# Minibinder design review: a cyanobacterial DUF2267 protein

The target was a DUF2267 domain-containing protein from Cyanobacteriota.

Target sequence: MNYDQFIKTVKESGQFSDRDSAIKSTKAVLETMRERLLGDEASNLAAQLPAELGDCLRGREGQMGDNFKIEEFYTRVANREGVDIETAASHARTVMTVLSQAVSPGEFADVRVNFAKDYDELFVEVAQR

Starting binder sequence: GIAEVYRLSDRLQALYEEVIALAERLGDEEAEEEARYGYRQLANVADRMDDAAQGPITPDDREYIRRAARIMRMVERMLKRKIRRFRRELRAR

A model of the two together, with the target as the first chain:
């Protein structure tokens, strides 16, 4: 999935009003994931994404990730995007669903193993593999 | 397994504490803050291990354990090198 297709899919699935809003939300979610994941896992994920999105995930190699729960995840997305937390949560689930379609099932499973059970709601709409 | 990650965490905690103490003695504020940040990240791994320990170890748990242990062993080597360097710097004063 190339950059334009990724953003188009996010825009349609999340019912964004315009492309720029979908881009901003997508980058906010990926940048927050970069902080949460084992850094080498974020880099592996970045390698399967268009460079424009992969850049949101790079730079944390050798790091073990910041320790925060799902509520703080949504707060960080909300702050980056400039929306309320409920909207950020909806956007995060949308981006996660599109991500599951864009990368190999093995890579997505590797991402998912970084998250404890409090994060299960983030993956509610993801297709089972 | 999980016990290995907890043992690595204990060793890294001790190494981070030593780096912090040495950085303070050297007046190296950047190294001190970097070490404190790394120390805090141990909580991320520990929290994930606590979640895994609530039930039978799943294949996903085993995969995370493997990946976390690899990074933690790299960090262990890095911290040991940093400790040796800082000790040399203190002796040269």
């Amino acid at each position: 999935m190339n950059y334009d297709q990724f953003i188009k899919t996010v825009k349609e699935s999340g019912q964004f009003s315009d492309r720029d809003s979908a881009i901003k939300s997508t980058k906010a979610v990926l940048e927050t994931m970069r902080e949460r994941l084992l850094g080498d896992e974020a880099s592996n994920l970045a390698a399967q994404l268009p460079a424009e999105l992969g850049d949101c995930l790079r730079g944390r190699e050798g790091q073990m990730g910041d320790n925060f729960k799902i509520e703080e995840f949504y707060t960080r997305v909300a702050n980056r995007e400039g929306v309320d937390i409920e909207t950020a949560a909806s956007h995060a689930r949308t981006v996660m669903t599109v991500l599951s379609q864009a990368v190999s099932p093995g890579e997505f499973a590797d991402v998912r193993v970084n998250f404890a059970k409090d994060y299960d709601e983030l993956f509610v709409e993801v297709a089972q593999r | 397994g999980i016990a290995e990650v907890y043992r690595l965490s204990d060793r890294l905690q001790a190494l981070y504490e030593e780096v912090i103490a040495l950085a303070e003695r050297l007046g190296d504020e950047e190294a001190e803050e970097e070490a404190r940040y790394g120390y805090r990240q141990l909580a991320n791994v520990a929290d994930r291990m606590d979640d895994a320990a609530q039930g039978p170890i799943t294949p996903d748990d085993r995969e995370y354990i493997r990946r976390a242990a690899r990074i933690m062993r790299m960090v262990e080597r890095m911290l040991k090198r940093k400790i040796r360097r800082f000790r040399r710097e203190l002796r040269a004063r």

All structures and binding effects described here were predicted by computation, and none was measured.

## Design 1: Arg67Tyr

Arg67Tyr sent computed binding sharply down from the starting design. On the binder's third helix, Arg67 had formed salt bridges with target Glu41 and Asp110, whereas the tyrosine variant could not be placed reliably on the target. A neutral ring cannot balance these acidic residues, so the lost charge pairing was the likely cause.

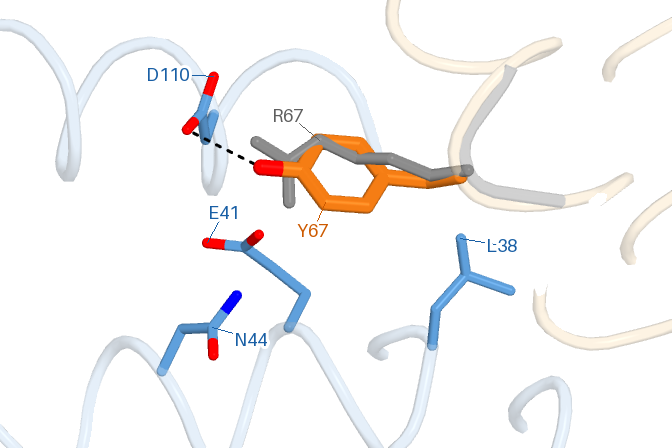
Arg67Tyr, with the old side chain in gray, the new one in orange, and target Leu38, Glu41, Asn44 and Asp110 in blue. The close-ups each come from a single predicted structure, whose polar contacts are dashed; the description keeps to bonds found in a majority of the models.

## Design 2: Gly38Met + Arg48Thr

Gly38Met + Arg48Thr was predicted to impair binding severely. On the binder's second helix, Gly38 had grazed target Met64, while Arg48 had hydrogen-bonded to the backbone of target Val113 and rested against Ala116. No dependable complex emerged, leaving crowding by methionine and loss of the arginine's reach as possible causes.

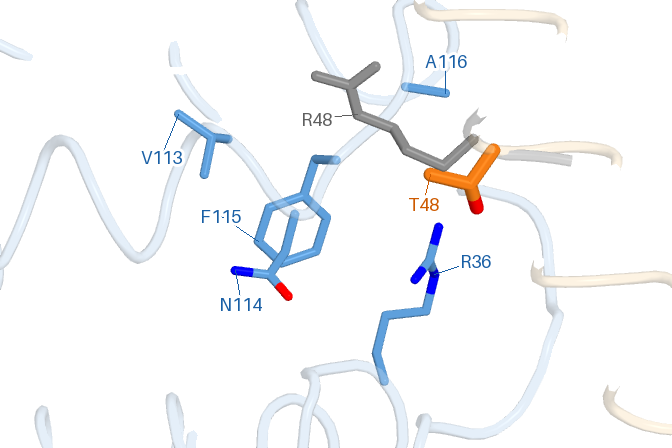
Arg48Thr overlaid on the earlier design's pose, with target Arg36, Val113, Asn114 and Ala116.

## Design 3: Tyr64Arg + Arg67Met

With Tyr64Arg + Arg67Met, computed binding fell steeply, and the starting design remained the running best. Binder Tyr64 had lain against target Leu38, Val113 and Asn114. The variant's position on the target was uncertain, but its chemistry looked doubly mismatched: a charge faced a largely nonpolar patch, and neutral methionine faced target Glu41 and Asp110.

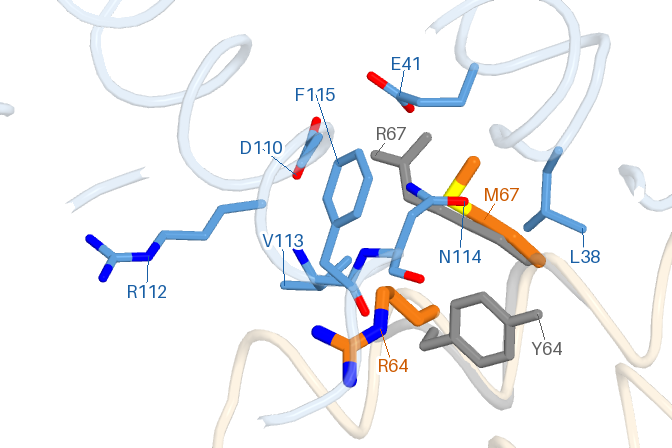
Tyr64Arg + Arg67Met overlaid on the earlier design's pose, with target Leu38, Glu41, Asp110, Val113 and Asn114.

## Design 4: Tyr37Arg + Asp60Ala

Tyr37Arg + Asp60Ala was predicted to improve binding and became the running best. Binder Tyr37 had hydrogen-bonded to target Arg60 and Asp66. The arginine only brushed target Gln63, but binder Gln41 gained a hydrogen bond to target Asp66. Binder Ala60 kept the aspartate's contact with target Val113, while binder Asp51 drew away from target Ala116. Removing a charge beside a nonpolar valine may have helped, although neither mutation was tested alone.

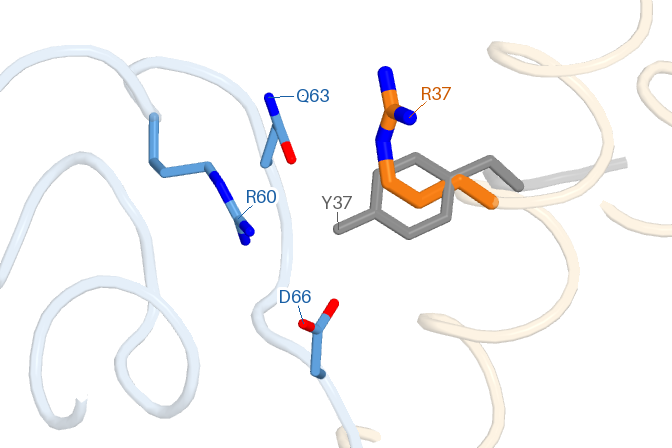
Tyr37Arg with target Arg60, Gln63 and Asp66.

## Design 5: Ala60Val + Tyr64Trp

Computed binding dropped far below the running best with Ala60Val + Tyr64Trp. The original binder residues both touched target Val113, and Tyr64 also met target Leu38 and Asn114. Enlarging neighbors on one helical face may have overfilled this space, but there was no trustworthy bound structure to confirm it.

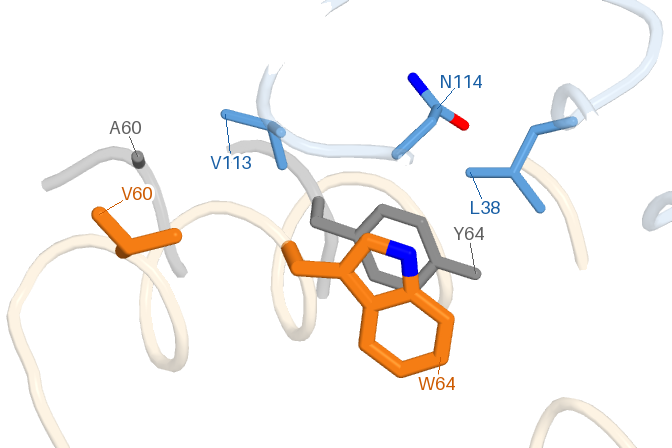
Ala60Val + Tyr64Trp with target Leu38, Val113 and Asn114.

## Design 6: Glu63Arg

Computed binding went up with Glu63Arg, which joined the running best. On the binder's third helix, Glu63 had held a negative charge close to target Asp110. Arginine lay against that aspartate and formed a salt bridge with it. Turning repulsion into attraction plausibly explained the gain, which came despite looser contact between binder Ala43 and target Asn67.

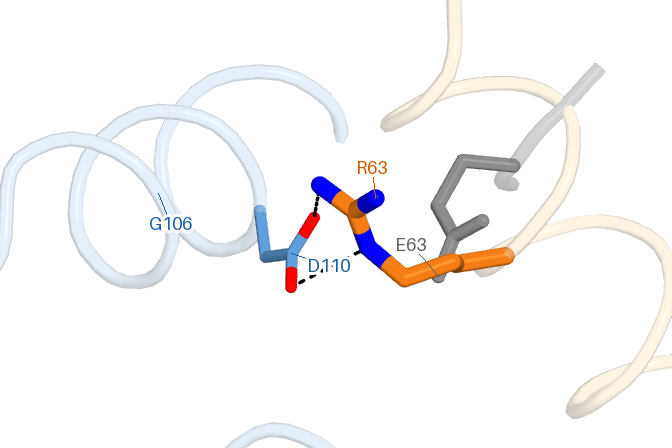
Glu63Arg with target Gly106 and Asp110.

## Design 7: Ala43Leu + Val45Trp

Ala43Leu + Val45Trp was predicted to impair binding greatly. Binder Leu43 found no stable partner where alanine had skimmed target Asn67. Binder Trp45 kept the valine's contact with target Met64, and binder Met72 joined it. However, binder Asn44 lost its hydrogen bonds to target Arg36 and the backbone of Met64 and Gly65, suggesting that added bulk disturbed the second helix's fit against the target loop.

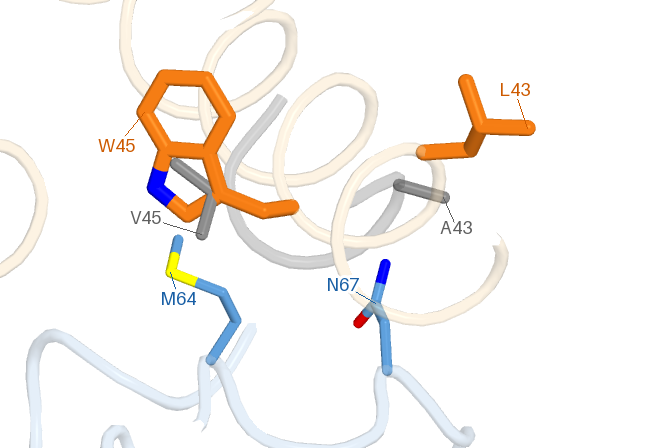
Ala43Leu + Val45Trp with target Met64 and Asn67.

## Design 8: Tyr16Met

Tyr16Met left computed binding about the same and was not carried forward. From the binder's first helix, Tyr16 had leaned on target Met64, which the methionine scarcely reached. This particular contact apparently contributed little, perhaps because binder Leu42 and Val45 also covered that target residue.

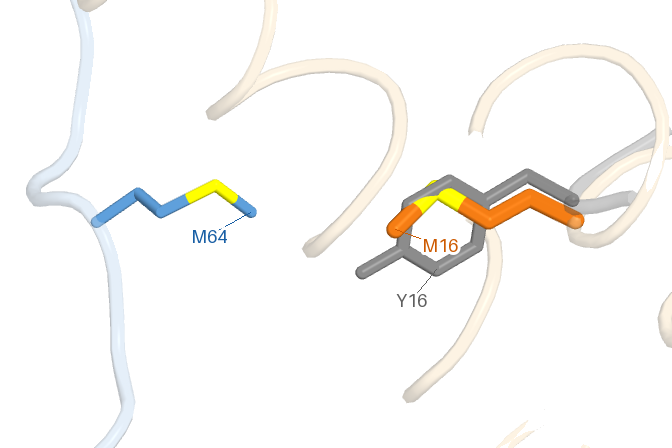
Tyr16Met with target Met64.

## Design 9: Arg48Asn + Arg67His

Computed binding went down with Arg48Asn + Arg67His. Binder Arg48 had rested on target Asn114 and Ala116; asparagine kept the former contact and added a hydrogen bond to its backbone. Binder Asn44 also gained a bond to the target Arg36 backbone. But binder His67, shorter than arginine and mostly uncharged, lost the salt bridges to target Glu41 and Asp110, which probably outweighed those additions.

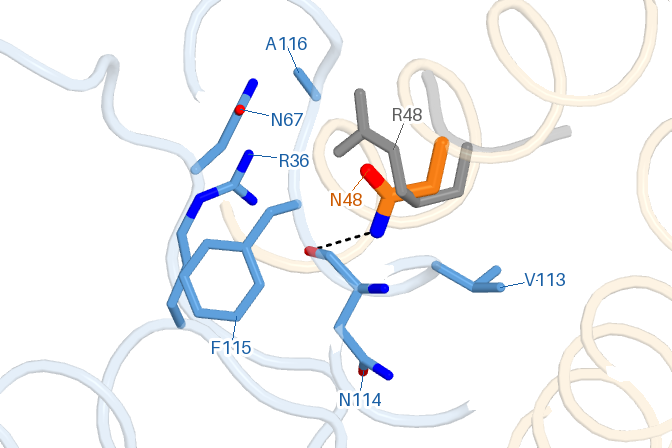
Arg48Asn with target Arg36, Val113, Asn114 and Ala116.

## Design 10: Asn44His + Asp61Tyr

Asn44His + Asp61Tyr made no clear difference to computed binding, so the running best stood. Binder His44 hydrogen-bonded to the backbone of target Arg36, Met64 and Asn114, replacing the asparagine's network with Arg36, Met64 and Gly65. Binder Tyr61 met target Val113 more fully than aspartate had, while binder Asp47 lost its hydrogen bond to target Asn67. The gains and losses may have cancelled.

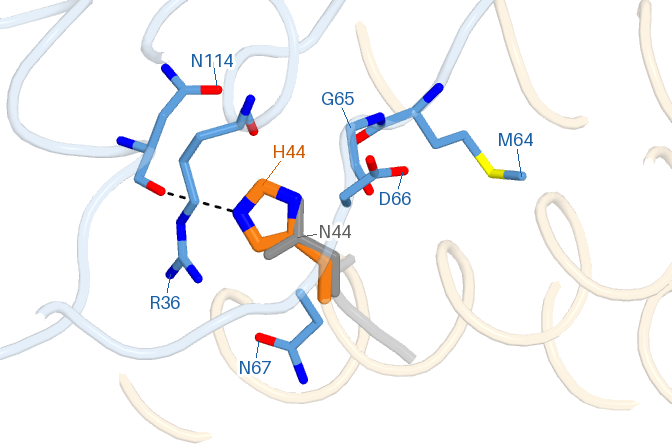
Asn44His with target Arg36, Met64, Gly65, Asp66, Asn67 and Asn114.

## Design 11: Leu42Trp + Asn44Tyr

A large fall in computed binding followed Leu42Trp + Asn44Tyr. Binder Tyr44 touched target Arg36 and Asn67 but made none of the asparagine's hydrogen bonds, and binder Trp42 retained little of the leucine's contact with target Met64. Binder Gln41 also lost its bonds to target Gln63 and the Met64 backbone. One or both rings were probably too large for a close approach to this loop.

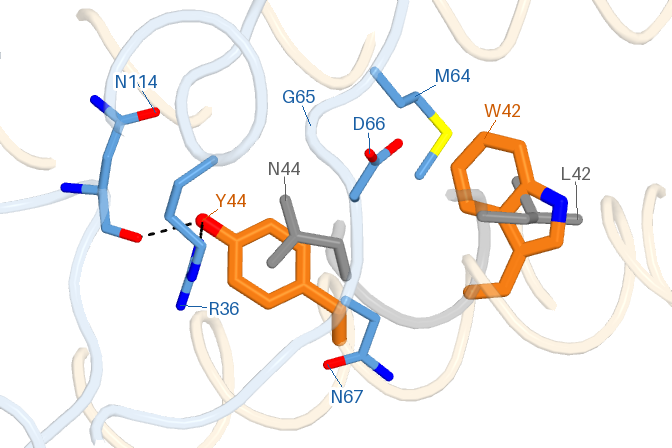
Leu42Trp + Asn44Tyr with target Arg36, Met64, Gly65 and Asn67.

## Design 12: Asp47Asn + Ile71Arg

Asp47Asn + Ile71Arg was predicted to impair binding heavily. Binder position 47 kept its hydrogen bond to target Asn67. Binder Ile71 had sat against target Leu38, Asp40 and Gly62; arginine left Leu38, reached Met64 and formed a salt bridge with Asp40. Meanwhile, binder Arg70 lost its own bridge to that aspartate, and binder Leu42 came off target Met64. The new arginine thus seemed to displace an existing partner while adding charge to an already positive stretch.

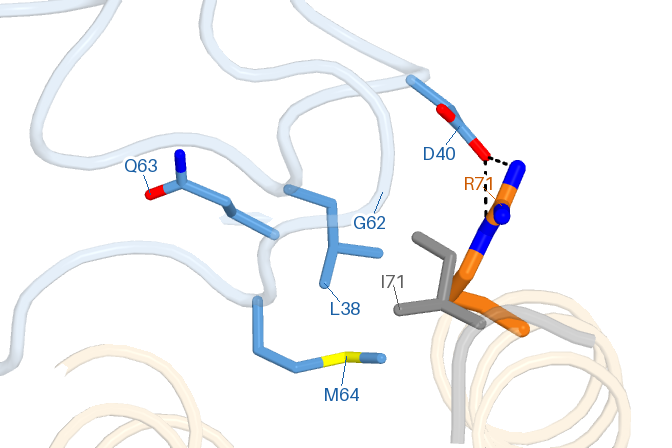
Ile71Arg with target Leu38, Asp40, Gly62 and Met64.

## Design 13: Tyr64Ile + Arg67Lys

Computed binding went far down with Tyr64Ile + Arg67Lys. The contacts did not explain this: binder Ile64 still met target Leu38, Val113 and Asn114, and binder Lys67 still bridged target Glu41 and Asp110. The broad tyrosine ring or arginine's flat guanidinium group may have fitted the same partners more closely.

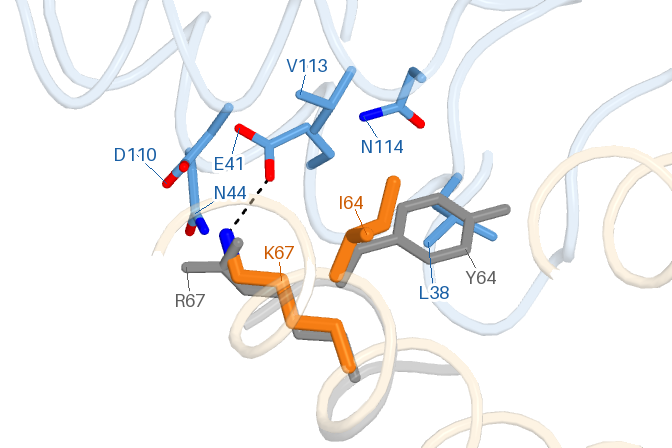
Tyr64Ile + Arg67Lys with target Leu38, Glu41, Asp110, Val113 and Asn114.

## Design 14: Asp51Tyr + Met72Thr

Asp51Tyr + Met72Thr lowered computed binding. Binder Asp51 had only marginal contact with target Ala116, and tyrosine found no lasting partner. At binder position 72, methionine and threonine alike just reached target Met64. These small differences offered no clear reason for the decline.

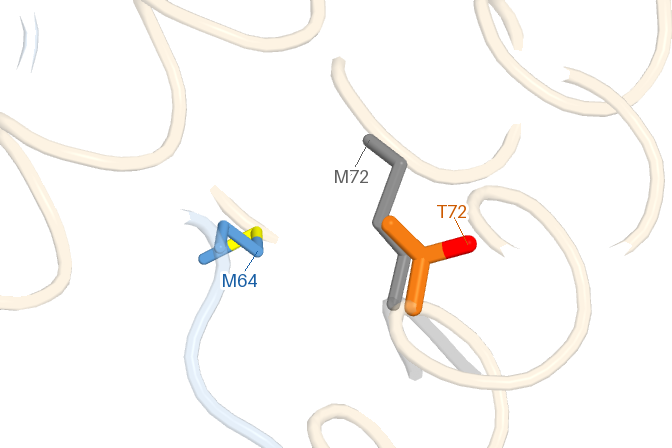
Met72Thr with target Met64.

## Design 15: Arg63Val + Ala68Gln

For Arg63Val + Ala68Gln, the prediction was badly impaired binding. No reliable binding arrangement was found. Valine could not preserve binder Arg63's salt bridge with target Asp110, and glutamine put a longer, polar side chain where binder Ala68 had grazed target Leu38. Either change could have contributed.

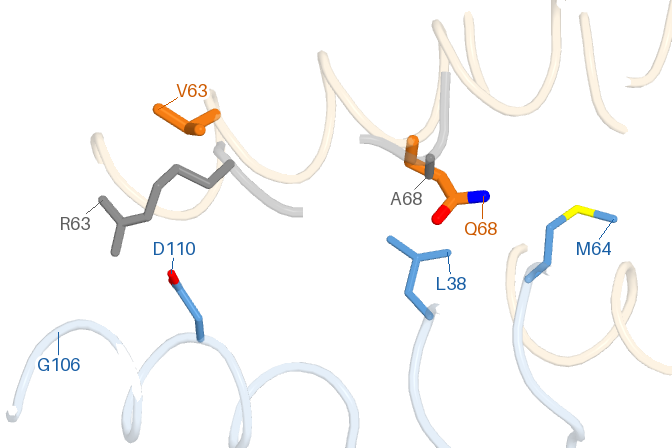
Arg63Val + Ala68Gln overlaid on the earlier design's pose, with target Leu38, Met64, Gly106 and Asp110.

## Design 16: Asp51Tyr + Tyr64Val

Asp51Tyr + Tyr64Val drove computed binding steeply down. Binder Val64 kept target Val113 but lost the tyrosine's contacts with Leu38 and Asn114. Binder Tyr51 reached target Lys117, and binder Arg48 gained hydrogen bonds to target Asn114, without making up the difference. Asp51Tyr had accompanied a smaller decline in design 14, so losing the ring at position 64 was the likelier main cause.

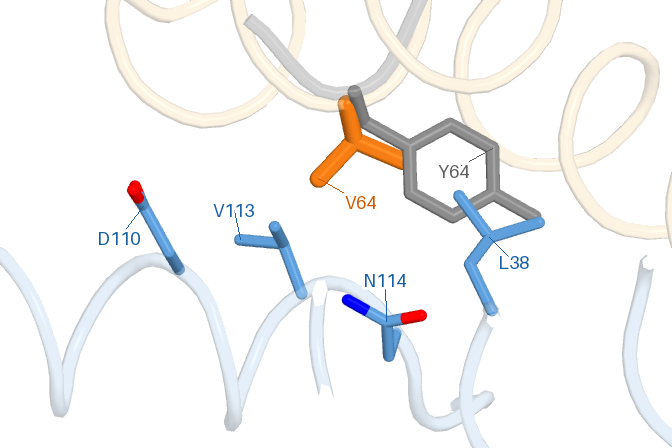
Tyr64Val with target Leu38, Asp110, Val113 and Asn114.

## Design 17: Asn44Lys + Arg48Thr

Computed binding held roughly level with Asn44Lys + Arg48Thr, and neither mutation was kept. Like asparagine, binder Lys44 hydrogen-bonded to the target Met64 backbone, and it also bonded to target Asn114 and the Arg36 backbone. Binder Thr48 touched target Val113 in place of Asn114 and Ala116. Its tolerance here cast suspicion on Gly38Met in design 2, although the surrounding sequences differed.

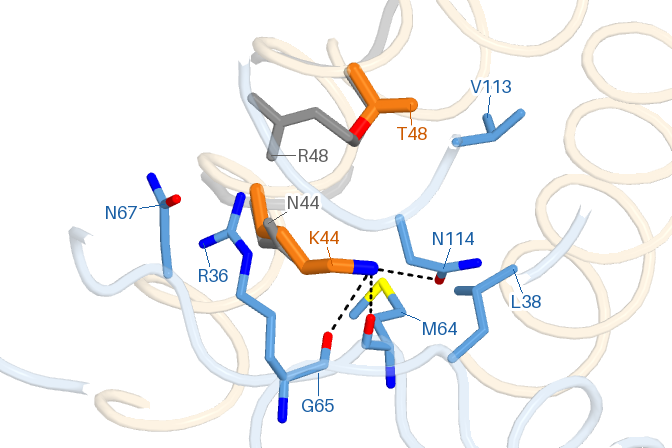
Asn44Lys + Arg48Thr with target Arg36, Met64, Gly65, Val113 and Asn114.

## Design 18: Asp61Gln + Ile71Glu

Asp61Gln + Ile71Glu was predicted to improve binding, and both mutations were carried forward. Binder Gln61 settled against target Val113, which aspartate had hardly reached. Binder Glu71 gave up the isoleucine's contact with target Leu38 but hydrogen-bonded to the backbone of Asp40 and Gly62. Binder Arg67 added a salt bridge to target Asp40, and binder Val75 met target Gly62. Backbone NH groups can satisfy a carboxylate, which may explain why glutamate suited an acidic neighborhood, but the mutations' effects were not separated.

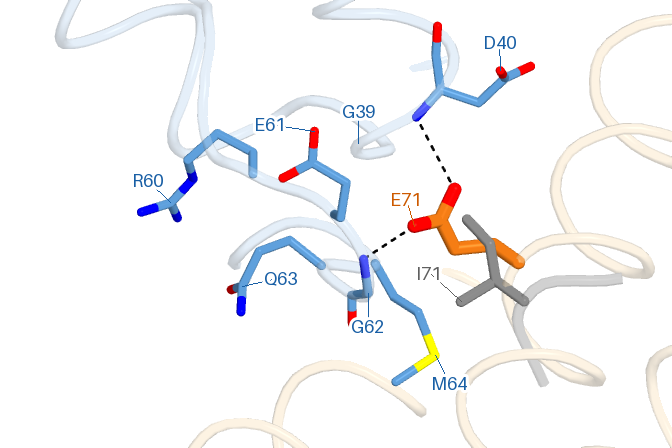
Ile71Glu with target Gly39, Asp40, Glu61 and Gly62.

## Tyr37Arg + Asp60Ala + Asp61Gln + Glu63Arg + Ile71Glu

Design 18 was the best overall, combining these five mutations with computed binding far above the start and a confidently predicted interface.

Final binder sequence: GIAEVYRLSDRLQALYEEVIALAERLGDEEAEEEARRGYRQLANVADRMDDAAQGPITPAQRRYIRRAAREMRMVERMLKRKIRRFRRELRAR

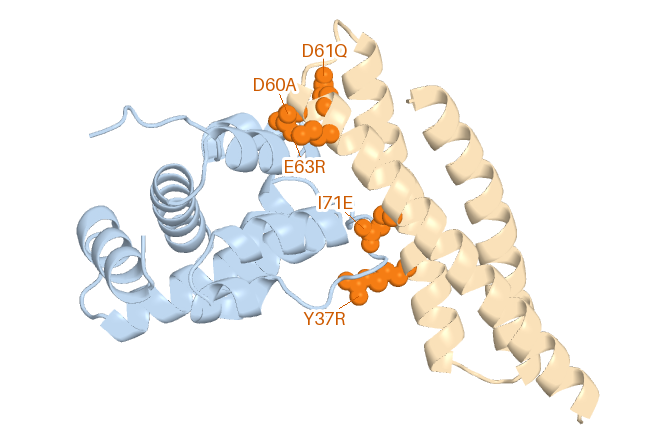
The whole final complex, with the target in pale blue, the binder in pale orange and side chains that differ from the start as orange spheres.

## What the predictions favored

On the binder's third helix, the predictions favored arginines facing the target's acidic residues: Arg63 at target Asp110, Arg67 among target Asp40, Glu41 and Asp110, and Arg70 at target Asp40. Beside them, binder Tyr64 covered target Leu38, Val113 and Asn114. Every design that replaced binder Tyr64 or Arg67 lowered computed binding, although only Arg67Tyr was tested alone. Uncharged residues at binder positions 60 and 61, and a glutamate at 71 accepting backbone hydrogen bonds, belonged to favorable pairs of mutations.

On the second helix, the predictions favored a close polar fit to the target loop from Gln63 to Asn67, through binder Gln41, Asn44 and Asp47, with medium-sized nonpolar Leu42 and Val45 against target Met64. In paired mutations, binder position 44 also tolerated histidine and lysine, which preserved hydrogen bonding to the target backbone.

The predictions argued against an acid at binder position 63, and against the combinations that brought large aromatic rings to positions 42, 44 or 45, or an arginine to 71. A new contact appeared to be worth little when it displaced an established hydrogen bond or salt bridge.